User: How can a nanobody grip a surface where exposed hydrophobic side chains lie among charged groups and loop backbone? My target is a DNA-binding response regulator from Pseudomonadota.

Target: MKKIRLWIADDHAVVRNGLCKIANATPDLRVIGESQDGTETLKAIQRKDIDVLLLDLSMPAGGIDLIPLLLNERPGLRILVLSMHTEPQIAARTIKVGASGYITKDAEVVLLISAVREVAGGGHFLEPRLADALLFEHVGSNKPLLSSLTSREREILERFASAESLTSIAASLGCSAKTVSVHKSRLMRKLNIKSNAELFQYAMRHGLGRT

Starting nanobody: QVQLVESGGGSVQAGGSLRLSCAASGNISSFRMAGWFRQAPGKEREGVAALVIKTGRLYYADSVKGRFTVSLDNAKNTVYLQMNSLKPEDTALYYCAAIEPSDNPFALVFNGQWYWGQGTQVTVSA

Here is the predicted structure of the unmutated complex.
Amino acid sequence: MKKIRLWIADDHAVVRNGLCKIANATPDLRVIGESQDGTETLKAIQRKDIDVLLLDLSMPAGGIDLIPLLLNERPGLRILVLSMHTEPQIAARTIKVGASGYITKDAEVVLLISAVREVAGGGHFLEPRLADALLFEHVGSNKPLLSSLTSREREILERFASAESLTSIAASLGCSAKTVSVHKSRLMRKLNIKSNAELFQYAMRHGLGRT
Amino acid sequence: QVQLVESGGGSVQAGGSLRLSCAASGNISSFRMAGWFRQAPGKEREGVAALVIKTGRLYYADSVKGRFTVSLDNAKNTVYLQMNSLKPEDTALYYCAAIEPSDNPFALVFNGQWYWGQGTQVTVSA
């Protein structure tokens, strides 16, 4: 079983030490490093082979605004936010900017391990107690969903998420690059997505393009 | 497929009361959450009041707490919104909505299947 490579970004030594102990007791997890501020974290994601970043929101040069910066540098990065905040608005903002999951620091160890595994596998994690509040607050701003895509659009999105060029996708599908570009434009409209960077982030958050 | 039909809207003076009803064609108790949402002209749709079917947990917008009550009658397959002490700011098109359950909380929130009623107008004059 290949171990999930964790990076811990938190400025509290007690939290980092506790997370290391959990990982050492868990056969499929390995902590490969730690950082205490946003600057160190940005350097780490550029230079290290990280599967899941455990990210604290309250460390220096951190916060929710760090997430888009990290994803701009490494669009495929899987970020699981570990936060003291239980308020749904904070979780919603965090997810909207590209986090792969959100869990509170008072969650049980079993739930944390489950969240890490889900995010590492390309899925997304939301602590169950936050879901109902988010349903109430979030429903009025729903974006187009993956279910609105045709099978061809979904296949193109998956291959794009795997970093294939439009020419390579066209070759694989037996059609022209112009045809792939048309399908890509349609799927982007359906998802209310306006840039390649945004599309890539969307695909990564939804677990598309895993190998 | 579940259909949701609202009734009970209308015009009322400030300080008055209205009771909205939302009749479901299918089994409302099979949903995760059901409730009421509203949209005033030129504004985004917002949550008004909702309940989690299995647990009975209630959610209210801050602007309606203490004035509005959401409830469910399983036997009649109907969700109610009792609106008391109405204000002109409550003027909006009111929608009943319900969402199917999902084993994945993230998918529930961001990819969940919602059913919406057609809406019923509530107008509160000063």
């Amino acid at each position: 079983m290949k171990k999930i490579r964790l990076w811990i970004a938190d400025d509290h030594a007690v939290v980092r030490n506790g997370l290391c102990k959990i990982a050492n007791a868990t056969p499929d997890l390995r902590v490969i490093g730690e950082s205490q501020d946003g600057t160190e974290t940005l350097k780490a994601i550029q230079r290290k082979d990280i599967d899941v970043l455990l990210l604290d929101l309250s460390m220096p040069a951190g916060g929710i605004d760090l997430i888009p910066l990290l994803l701009n540098e490494r669009p495929g990065l899987r970020i699981l936010v570990l936060s003291m905040h239980t308020e749904p608005q904070i979780a919603a903002r965090t997810i909207k900017v590209g986090a792969s999951g959100y869990i509170t620091k008072d969650a049980e160890v079993v739930l944390l391990i489950s969240a890490v595994r889900e995010v590492a596998g390309g899925g997304h994690f939301l602590e169950p107690r936050l879901a109902d509040a988010l349903l109430f607050e979030h429903v009025g701003s729903n974006k187009p969903l993956l279910s609105s895509l045709t099978s061809r659009e979904r296949e193109i999105l998956e291959r794009f998420a795997s970093a294939e060029s439009l020419t390579s996708i066209a070759a694989s599908l037996g059609c022209s690059a112009k045809t792939v570009s048309v399908h890509k434009s349609r799927l982007m409209r359906k998802l209310n997505i306006k840039s390649n960077a945004e599309l890539f982030q969307y695909a990564m958050r939804h677990g598309l393009g895993r190998t | 497929q579940v259909q949701l039909v609202e009734s009970g809207g209308g015009s009322v003076q400030a300080g008055g009361s209205l009771r909205l009803s939302c009749a479901a064609s299918g089994n409302i108790s099979s949903f995760r959450m059901a409730g009421w949402f509203r949209q005033a002209p030129g504004k985004e749709r917002e949550g008004v009041a909702a309940l989690v079917i299995k647990t009975g947990r209630l959610y209210y917008a801050d602007s309606v707490k203490g004035r509005f009550t959401v409830s469910l009658d399983n036997a009649k397959n109907t969700v109610y919104l009792q609106m008391n002490s109405l204000k002109p700011e409550d003027t909006a098109l009111y929608y009943c909505a319900a969402i199917e359950p999902s084993d994945n909380p993230f998918a529930l929130v961001f990819n969940g299947q919602w059913y919406w009623g057609q809406g019923t107008q509530v107008t509160v004059s000063a």

Advisor: It has to cover the greasy patches while giving nearby polar groups partners or water. All structures and outcomes here are computed predictions, not laboratory measurements. Numbering is sequential along each chain, and each round starts from the baseline, the best design so far.

User: The first round changes binder Phe110 to Gly in CDR3. The ring touches target Ile95 and His138.

Advisor: The design is predicted to bind worse. Glycine only grazes target Leu145, probably because it has no side chain to reach the surface.

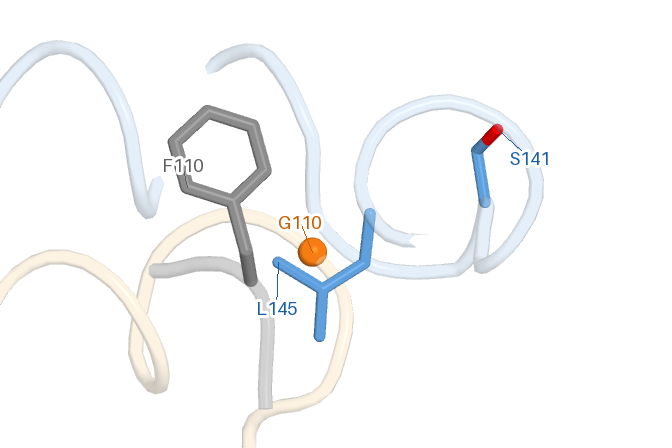
Phe110 to Gly near target Ser141 and Leu145, with the old side chain gray, the new residue orange and the target blue. The close-ups each come from a single predicted structure, whose polar contacts are dashed; the description keeps to bonds found in a majority of the models.

User: What about Tyr59 to Met, Leu108 to Ile and Asn111 to Gly? Tyr59, in CDR2, covers target Asp132, Ala133 and Phe136. In CDR3, Leu108 meets target Leu135, and Asn111 skims Leu145 and His206.

Advisor: The modelled interaction gets weaker. Ile108 keeps its partner, but Met59 loses target Ala133 and Gly111 has no lasting contact. Reduced coverage may be responsible.

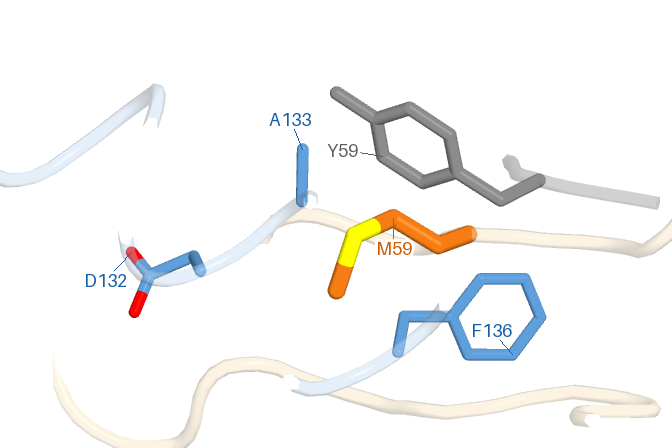
Tyr59 to Met beside target Asp132, Ala133 and Phe136.

User: And Ile99 to Val, Leu108 to His and Phe110 to Glu, all in CDR3? The first two positions touch target Leu135, the third Ile95 and His138.

Advisor: This is computed to be unfavorable. The pose shifts, and although Val99 and His108 still reach target Leu135, Glu110 merely brushes His138. Charge may suit this greasy patch poorly, but its effect is not isolated.

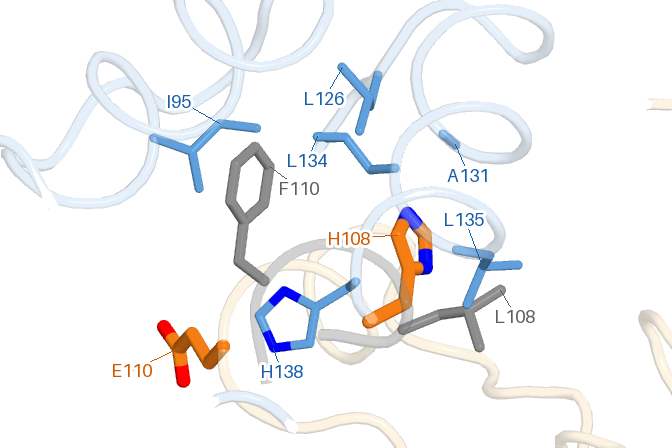
Phe110 to Glu and Leu108 to His near target Ile95, Leu135 and His138.

User: Next are Gly112 to Trp and Trp114 to Tyr in CDR3. Gly112 grazes target Leu145, while Trp114 rests on Leu135 and Val139.

Advisor: Predicted binding is worse. Trp112 reaches target Leu135, His138 and Lys143, and Tyr114 hydrogen-bonds to target backbone. Binder Val109 leaves target Ala131 and Leu135, suggesting a costly loop rearrangement.

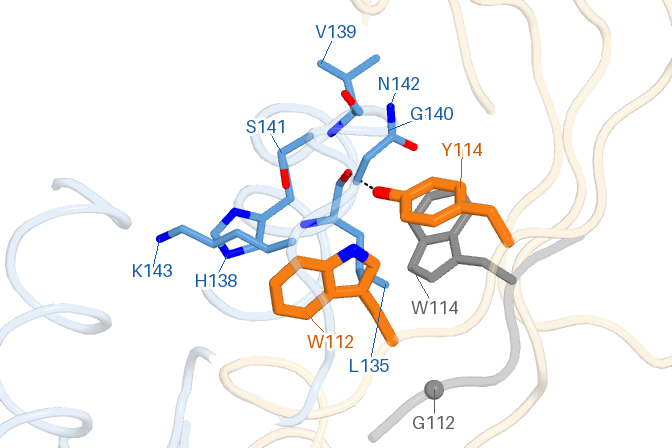
Gly112 to Trp and Trp114 to Tyr near target Leu135, His138 and Val139.

User: What of Phe106 to Arg with Phe110 to Leu? Both CDR3 rings touch target Ile95, and Phe106 also meets His124, Phe125 and Leu126.

Advisor: The pair is computed to be unfavorable. Arg106 makes only glancing contacts, and Leu110 moves to target Lys96 and Asn192. Uncovering the hydrophobic patch is a plausible cause.

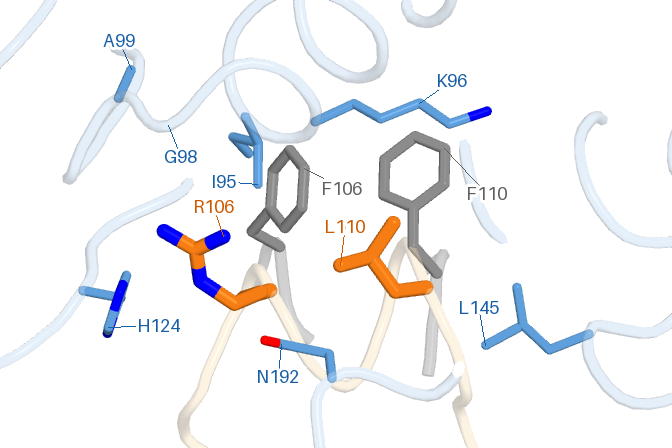
Phe106 to Arg and Phe110 to Leu near target Ile95, Lys96 and His124.

User: How does Pro105 to His fare? This CDR3 proline lies against target Leu126 and Pro128.

Advisor: It is predicted to bind better and joins the baseline. His105 touches target Pro128 and Ala131, while binder Met33 gains target Phe136 and binder Phe110 gains target Leu145. The loop may sit more snugly.

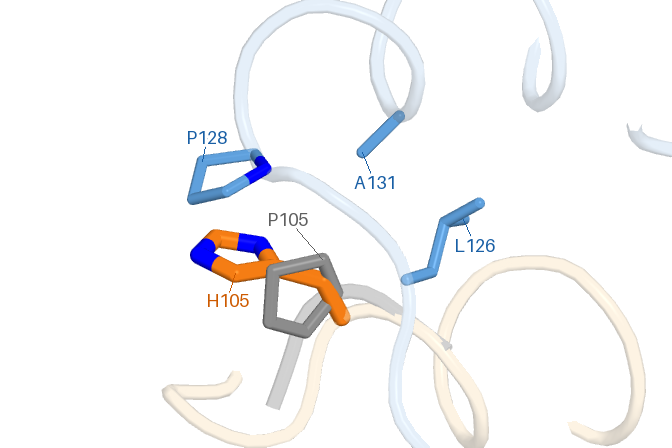
Pro105 to His beside target Leu126, Pro128 and Ala131.

User: And Gln113 to Lys, where CDR3 brushes target Arg205?

Advisor: The modelled interaction weakens. Lys113 finds no stable partner, perhaps because the arginine repels its positive charge.

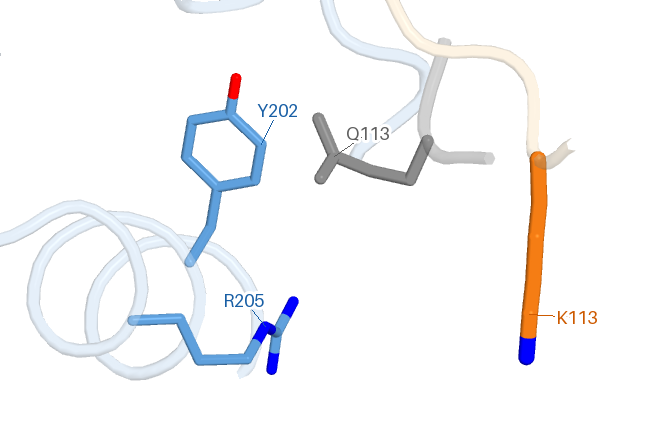
Gln113 to Lys near target Tyr202 and Arg205.

User: What about Phe110 to Tyr? The ring now touches target Ile95, His138 and Leu145.

Advisor: Predicted binding is about the same, so the baseline stands. Tyrosine keeps target Ile95 and Leu145, and its hydroxyl appears to add little.

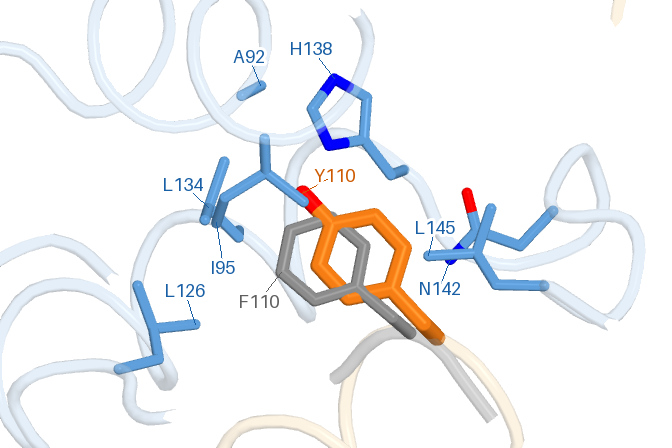
Phe110 to Tyr among target Ile95, His138 and Leu145.

User: Next come Ile99 to Phe and Asn111 to Arg. Ile99 touches target Leu135. Asn111 meets target Leu191 and hydrogen-bonds to the backbone of Leu145 and Lys190.

Advisor: This design is predicted to bind far worse. Phe99 keeps its partner, but Arg111 holds nothing steadily, and the pose shifts, with binder His105 losing its contacts. Either larger side chain could be disruptive.

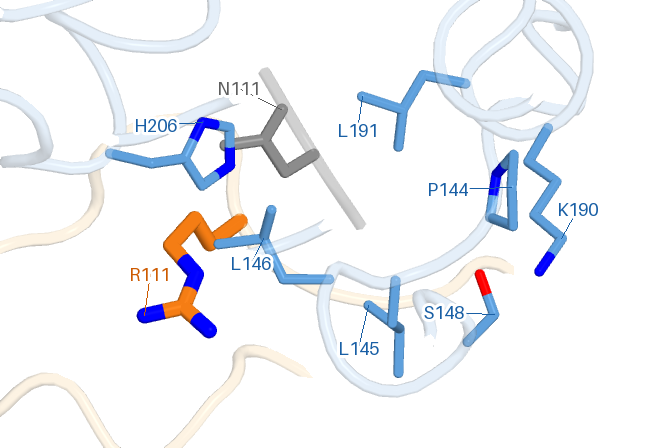
Asn111 to Arg near target Leu145, Lys190 and Leu191.

User: And His105 to Tyr, at the contact with target Pro128 and Ala131?

Advisor: That is computed to be unfavorable. Tyrosine keeps both partners, so the local contacts do not explain it, though binder Met33 and Phe110 each lose a contact.

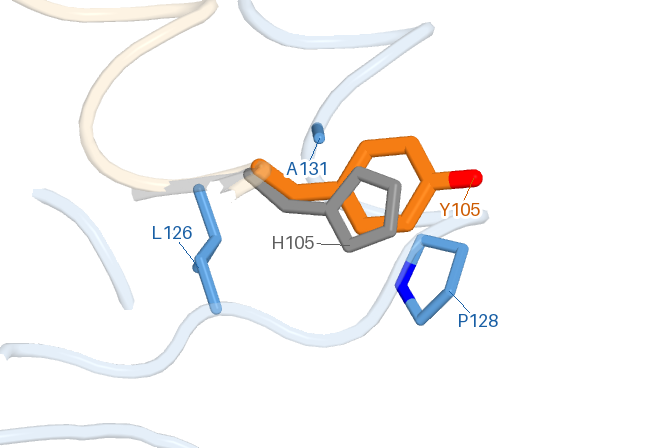
His105 to Tyr beside target Pro128 and Ala131.

User: What about Arg32 to Tyr with Phe110 to Tyr? Arg32, in CDR1, forms a salt bridge with target Asp132, and Phe110 still meets Ile95, His138 and Leu145.

Advisor: The modelled interaction gets stronger, and both substitutions are kept. Tyr32 hydrogen-bonds to target Asp132 and lies against it and Leu135, while Tyr110 touches Ile95 and Leu145. Since Tyr110 alone is neutral, the gain likely comes from Tyr32 serving polar and greasy neighbors at once.

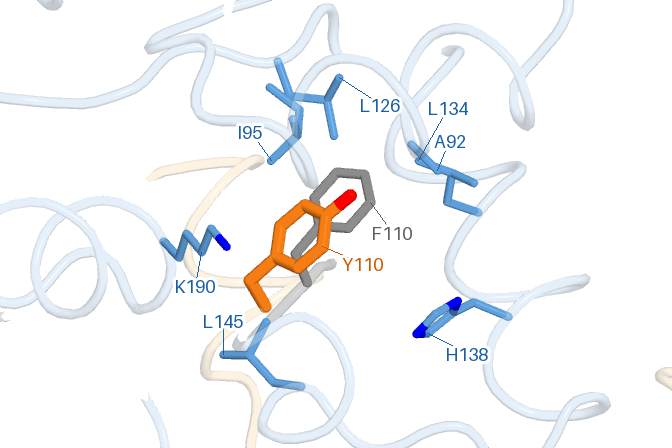
Phe110 to Tyr near target Ile95, Leu145 and Lys190.

User: Then Tyr59 to Phe, Phe106 to Tyr and Tyr110 to Asn? On the target, the first position covers Asp132, Ala133 and Phe136, the second Ile95, His124, Phe125 and Asn192, and the third Ile95 and Leu145.

Advisor: The combination is computed to be favorable and becomes the baseline. Phe59 keeps the same partners. Tyr106 gives up target Phe125 but adds Leu146 and a hydrogen bond to the Lys190 backbone. Asn110 bonds to the target backbone from Leu145 to Ser147, and to the Ser147 side chain. These bonds plausibly help, though no substitution can take sole credit.

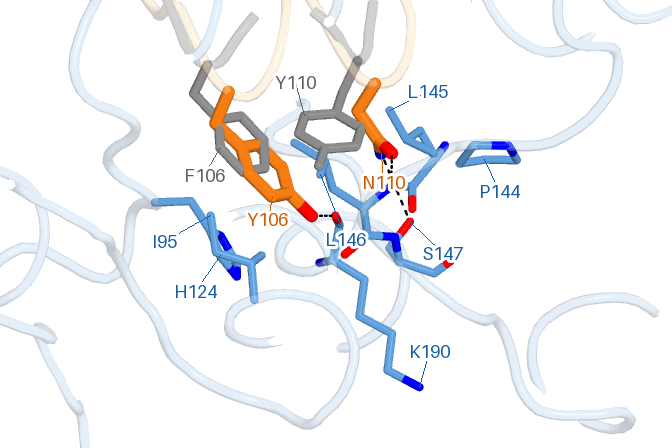
Phe106 to Tyr and Tyr110 to Asn near target Leu145, Leu146, Ser147 and Lys190.

User: What about Arg57 to Lys, Tyr106 to Phe and Asn110 to Phe? Arg57, in CDR2, touches target Arg129 and pairs with Asp132, and the others make those hydrogen bonds.

Advisor: The design is predicted to bind worse. Lys57 has no steady partner, and both phenylalanines touch target Ile95 and Leu145 without hydrogen bonding. Nonpolar contact apparently fails to replace the lost polar links.

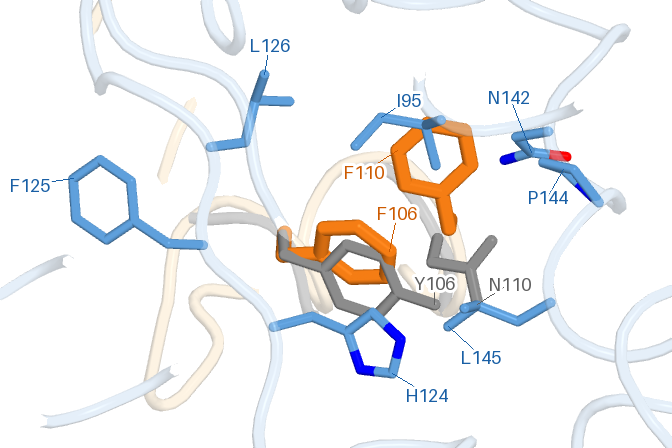
Tyr106 to Phe and Asn110 to Phe near target Ile95, His124 and Leu145.

User: And Tyr106 to Lys alone? The ring sits among target Ile95, His124, Leu146, Lys190 and Asn192.

Advisor: The modelled interaction gets much weaker. Lysine touches target Ile95 and hydrogen-bonds to His124, but the bond to Lys190 goes and the pose shifts. A flexible, charged chain probably fills this space poorly.

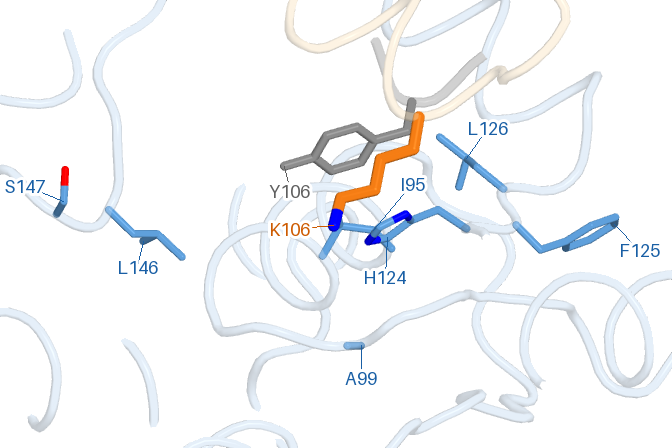
Tyr106 to Lys beside target Ile95 and His124.

User: What about Tyr106 to Glu at that same site, plus Ile99 to Val, where the binder now only grazes target Leu135?

Advisor: This is computed to be strongly unfavorable. Val99 stays marginal. Glu106 hydrogen-bonds to target His124 but loses Lys190 and Asn192, making the missing tyrosine the likelier cause.

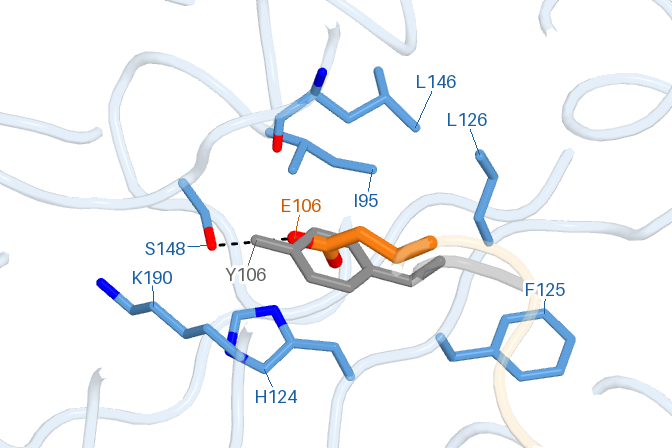
Tyr106 to Glu near target Ile95, His124 and Leu146.

User: How about Tyr32 to Ile, replacing the ring against target Asp132 and Leu135?

Advisor: Predicted binding gets worse. Isoleucine scarcely reaches target Asp132 and its side chain cannot hydrogen-bond, which probably explains the loss.

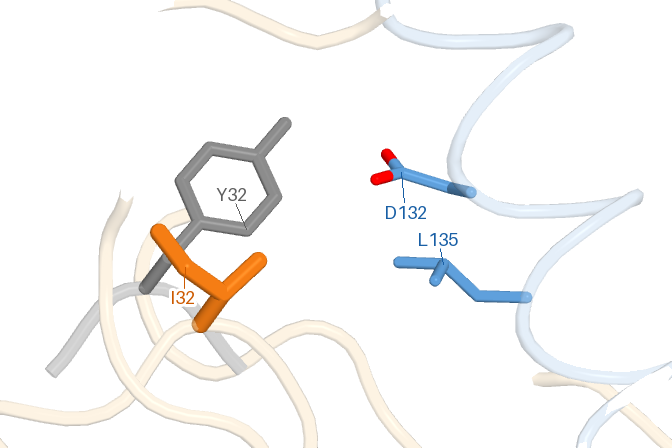
Tyr32 to Ile beside target Asp132 and Leu135.

User: And Gln113 to Asn? Glutamine now lies against target Arg205 and hydrogen-bonds to it.

Advisor: The modelled interaction is essentially unchanged, and the baseline keeps glutamine. The shorter amide retains contact without the bond, suggesting that bond matters little.

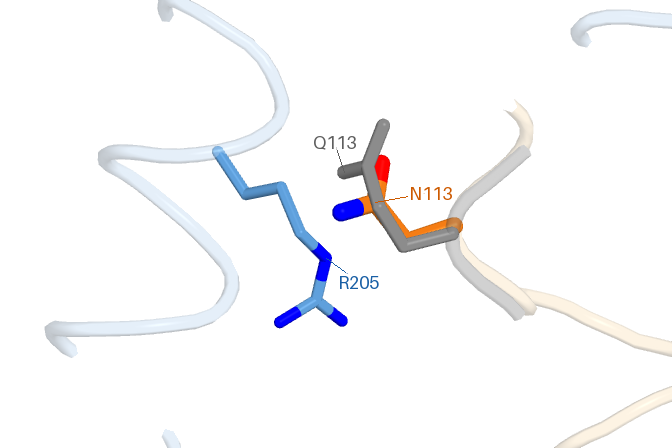
Gln113 to Asn beside target Arg205.

User: What about Tyr106 to Leu, replacing the ring that spans target Ile95, His124 and Lys190?

Advisor: It is predicted to bind far worse. Leucine touches target Ile95, His124 and Leu126 but misses Leu146, Lys190 and Asn192. Hydrophobicity alone seems insufficient without tyrosine's reach and hydroxyl.

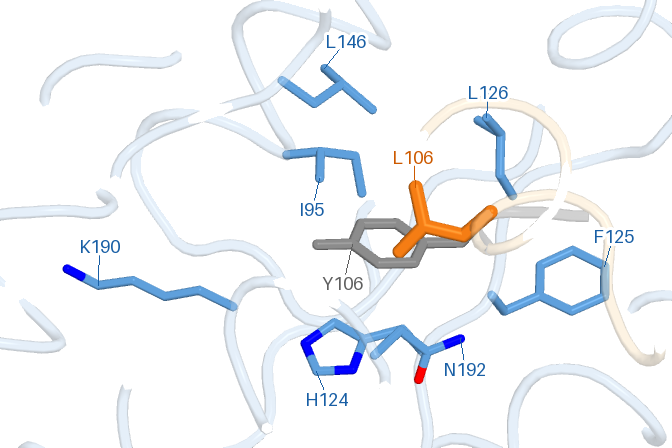
Tyr106 to Leu among target Ile95, His124, Leu126 and Lys190.

User: Which design is best overall?

Advisor: The one from round twelve, carrying Arg32 to Tyr, Tyr59 to Phe, Pro105 to His, Phe106 to Tyr and Phe110 to Asn. It is predicted to bind far better than the start, with a confidently modelled interface.

Final nanobody: QVQLVESGGGSVQAGGSLRLSCAASGNISSFYMAGWFRQAPGKEREGVAALVIKTGRLFYADSVKGRFTVSLDNAKNTVYLQMNSLKPEDTALYYCAAIEPSDNHYALVNNGQWYWGQGTQVTVSA

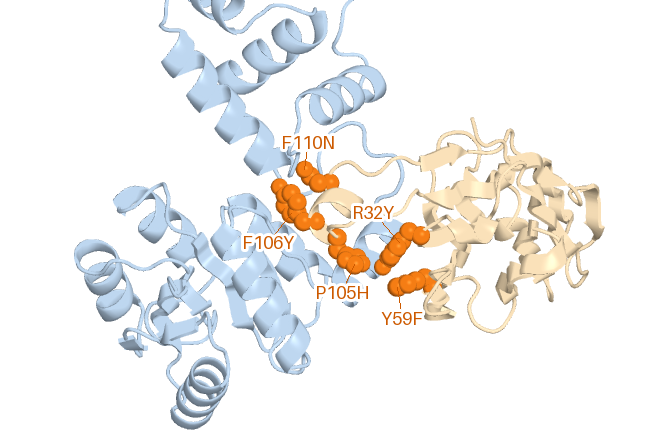
The final complex, with the target pale blue, the binder pale orange and the substituted side chains as orange spheres.

User: What does this target want from a binder?

Advisor: The predictions favor hydrophobic coverage edged with hydrogen bonds. The clearest preference is tyrosine at binder position 106, its ring against target Ile95 and His124 and within bonding reach of the Lys190 backbone. They also favor tyrosine at 32 for target Asp132 and Leu135, histidine at 105 and, alongside Tyr106, a small amide at 110 for the target's Leu145 to Ser147 loop.

Binder Met33, Phe59, Leu108, Val109 and Trp114 cover the greasy stretch around target Leu135, Phe136 and Val139, while binder Arg57 pairs with target Asp132. Either amide serves at binder position 113.

In the binder, the predictions argue against charged or aliphatic residues at 106, glycine at 110, isoleucine at 32, tyrosine at 105 and lysine at 113, and against enlarging 99 and 111 together.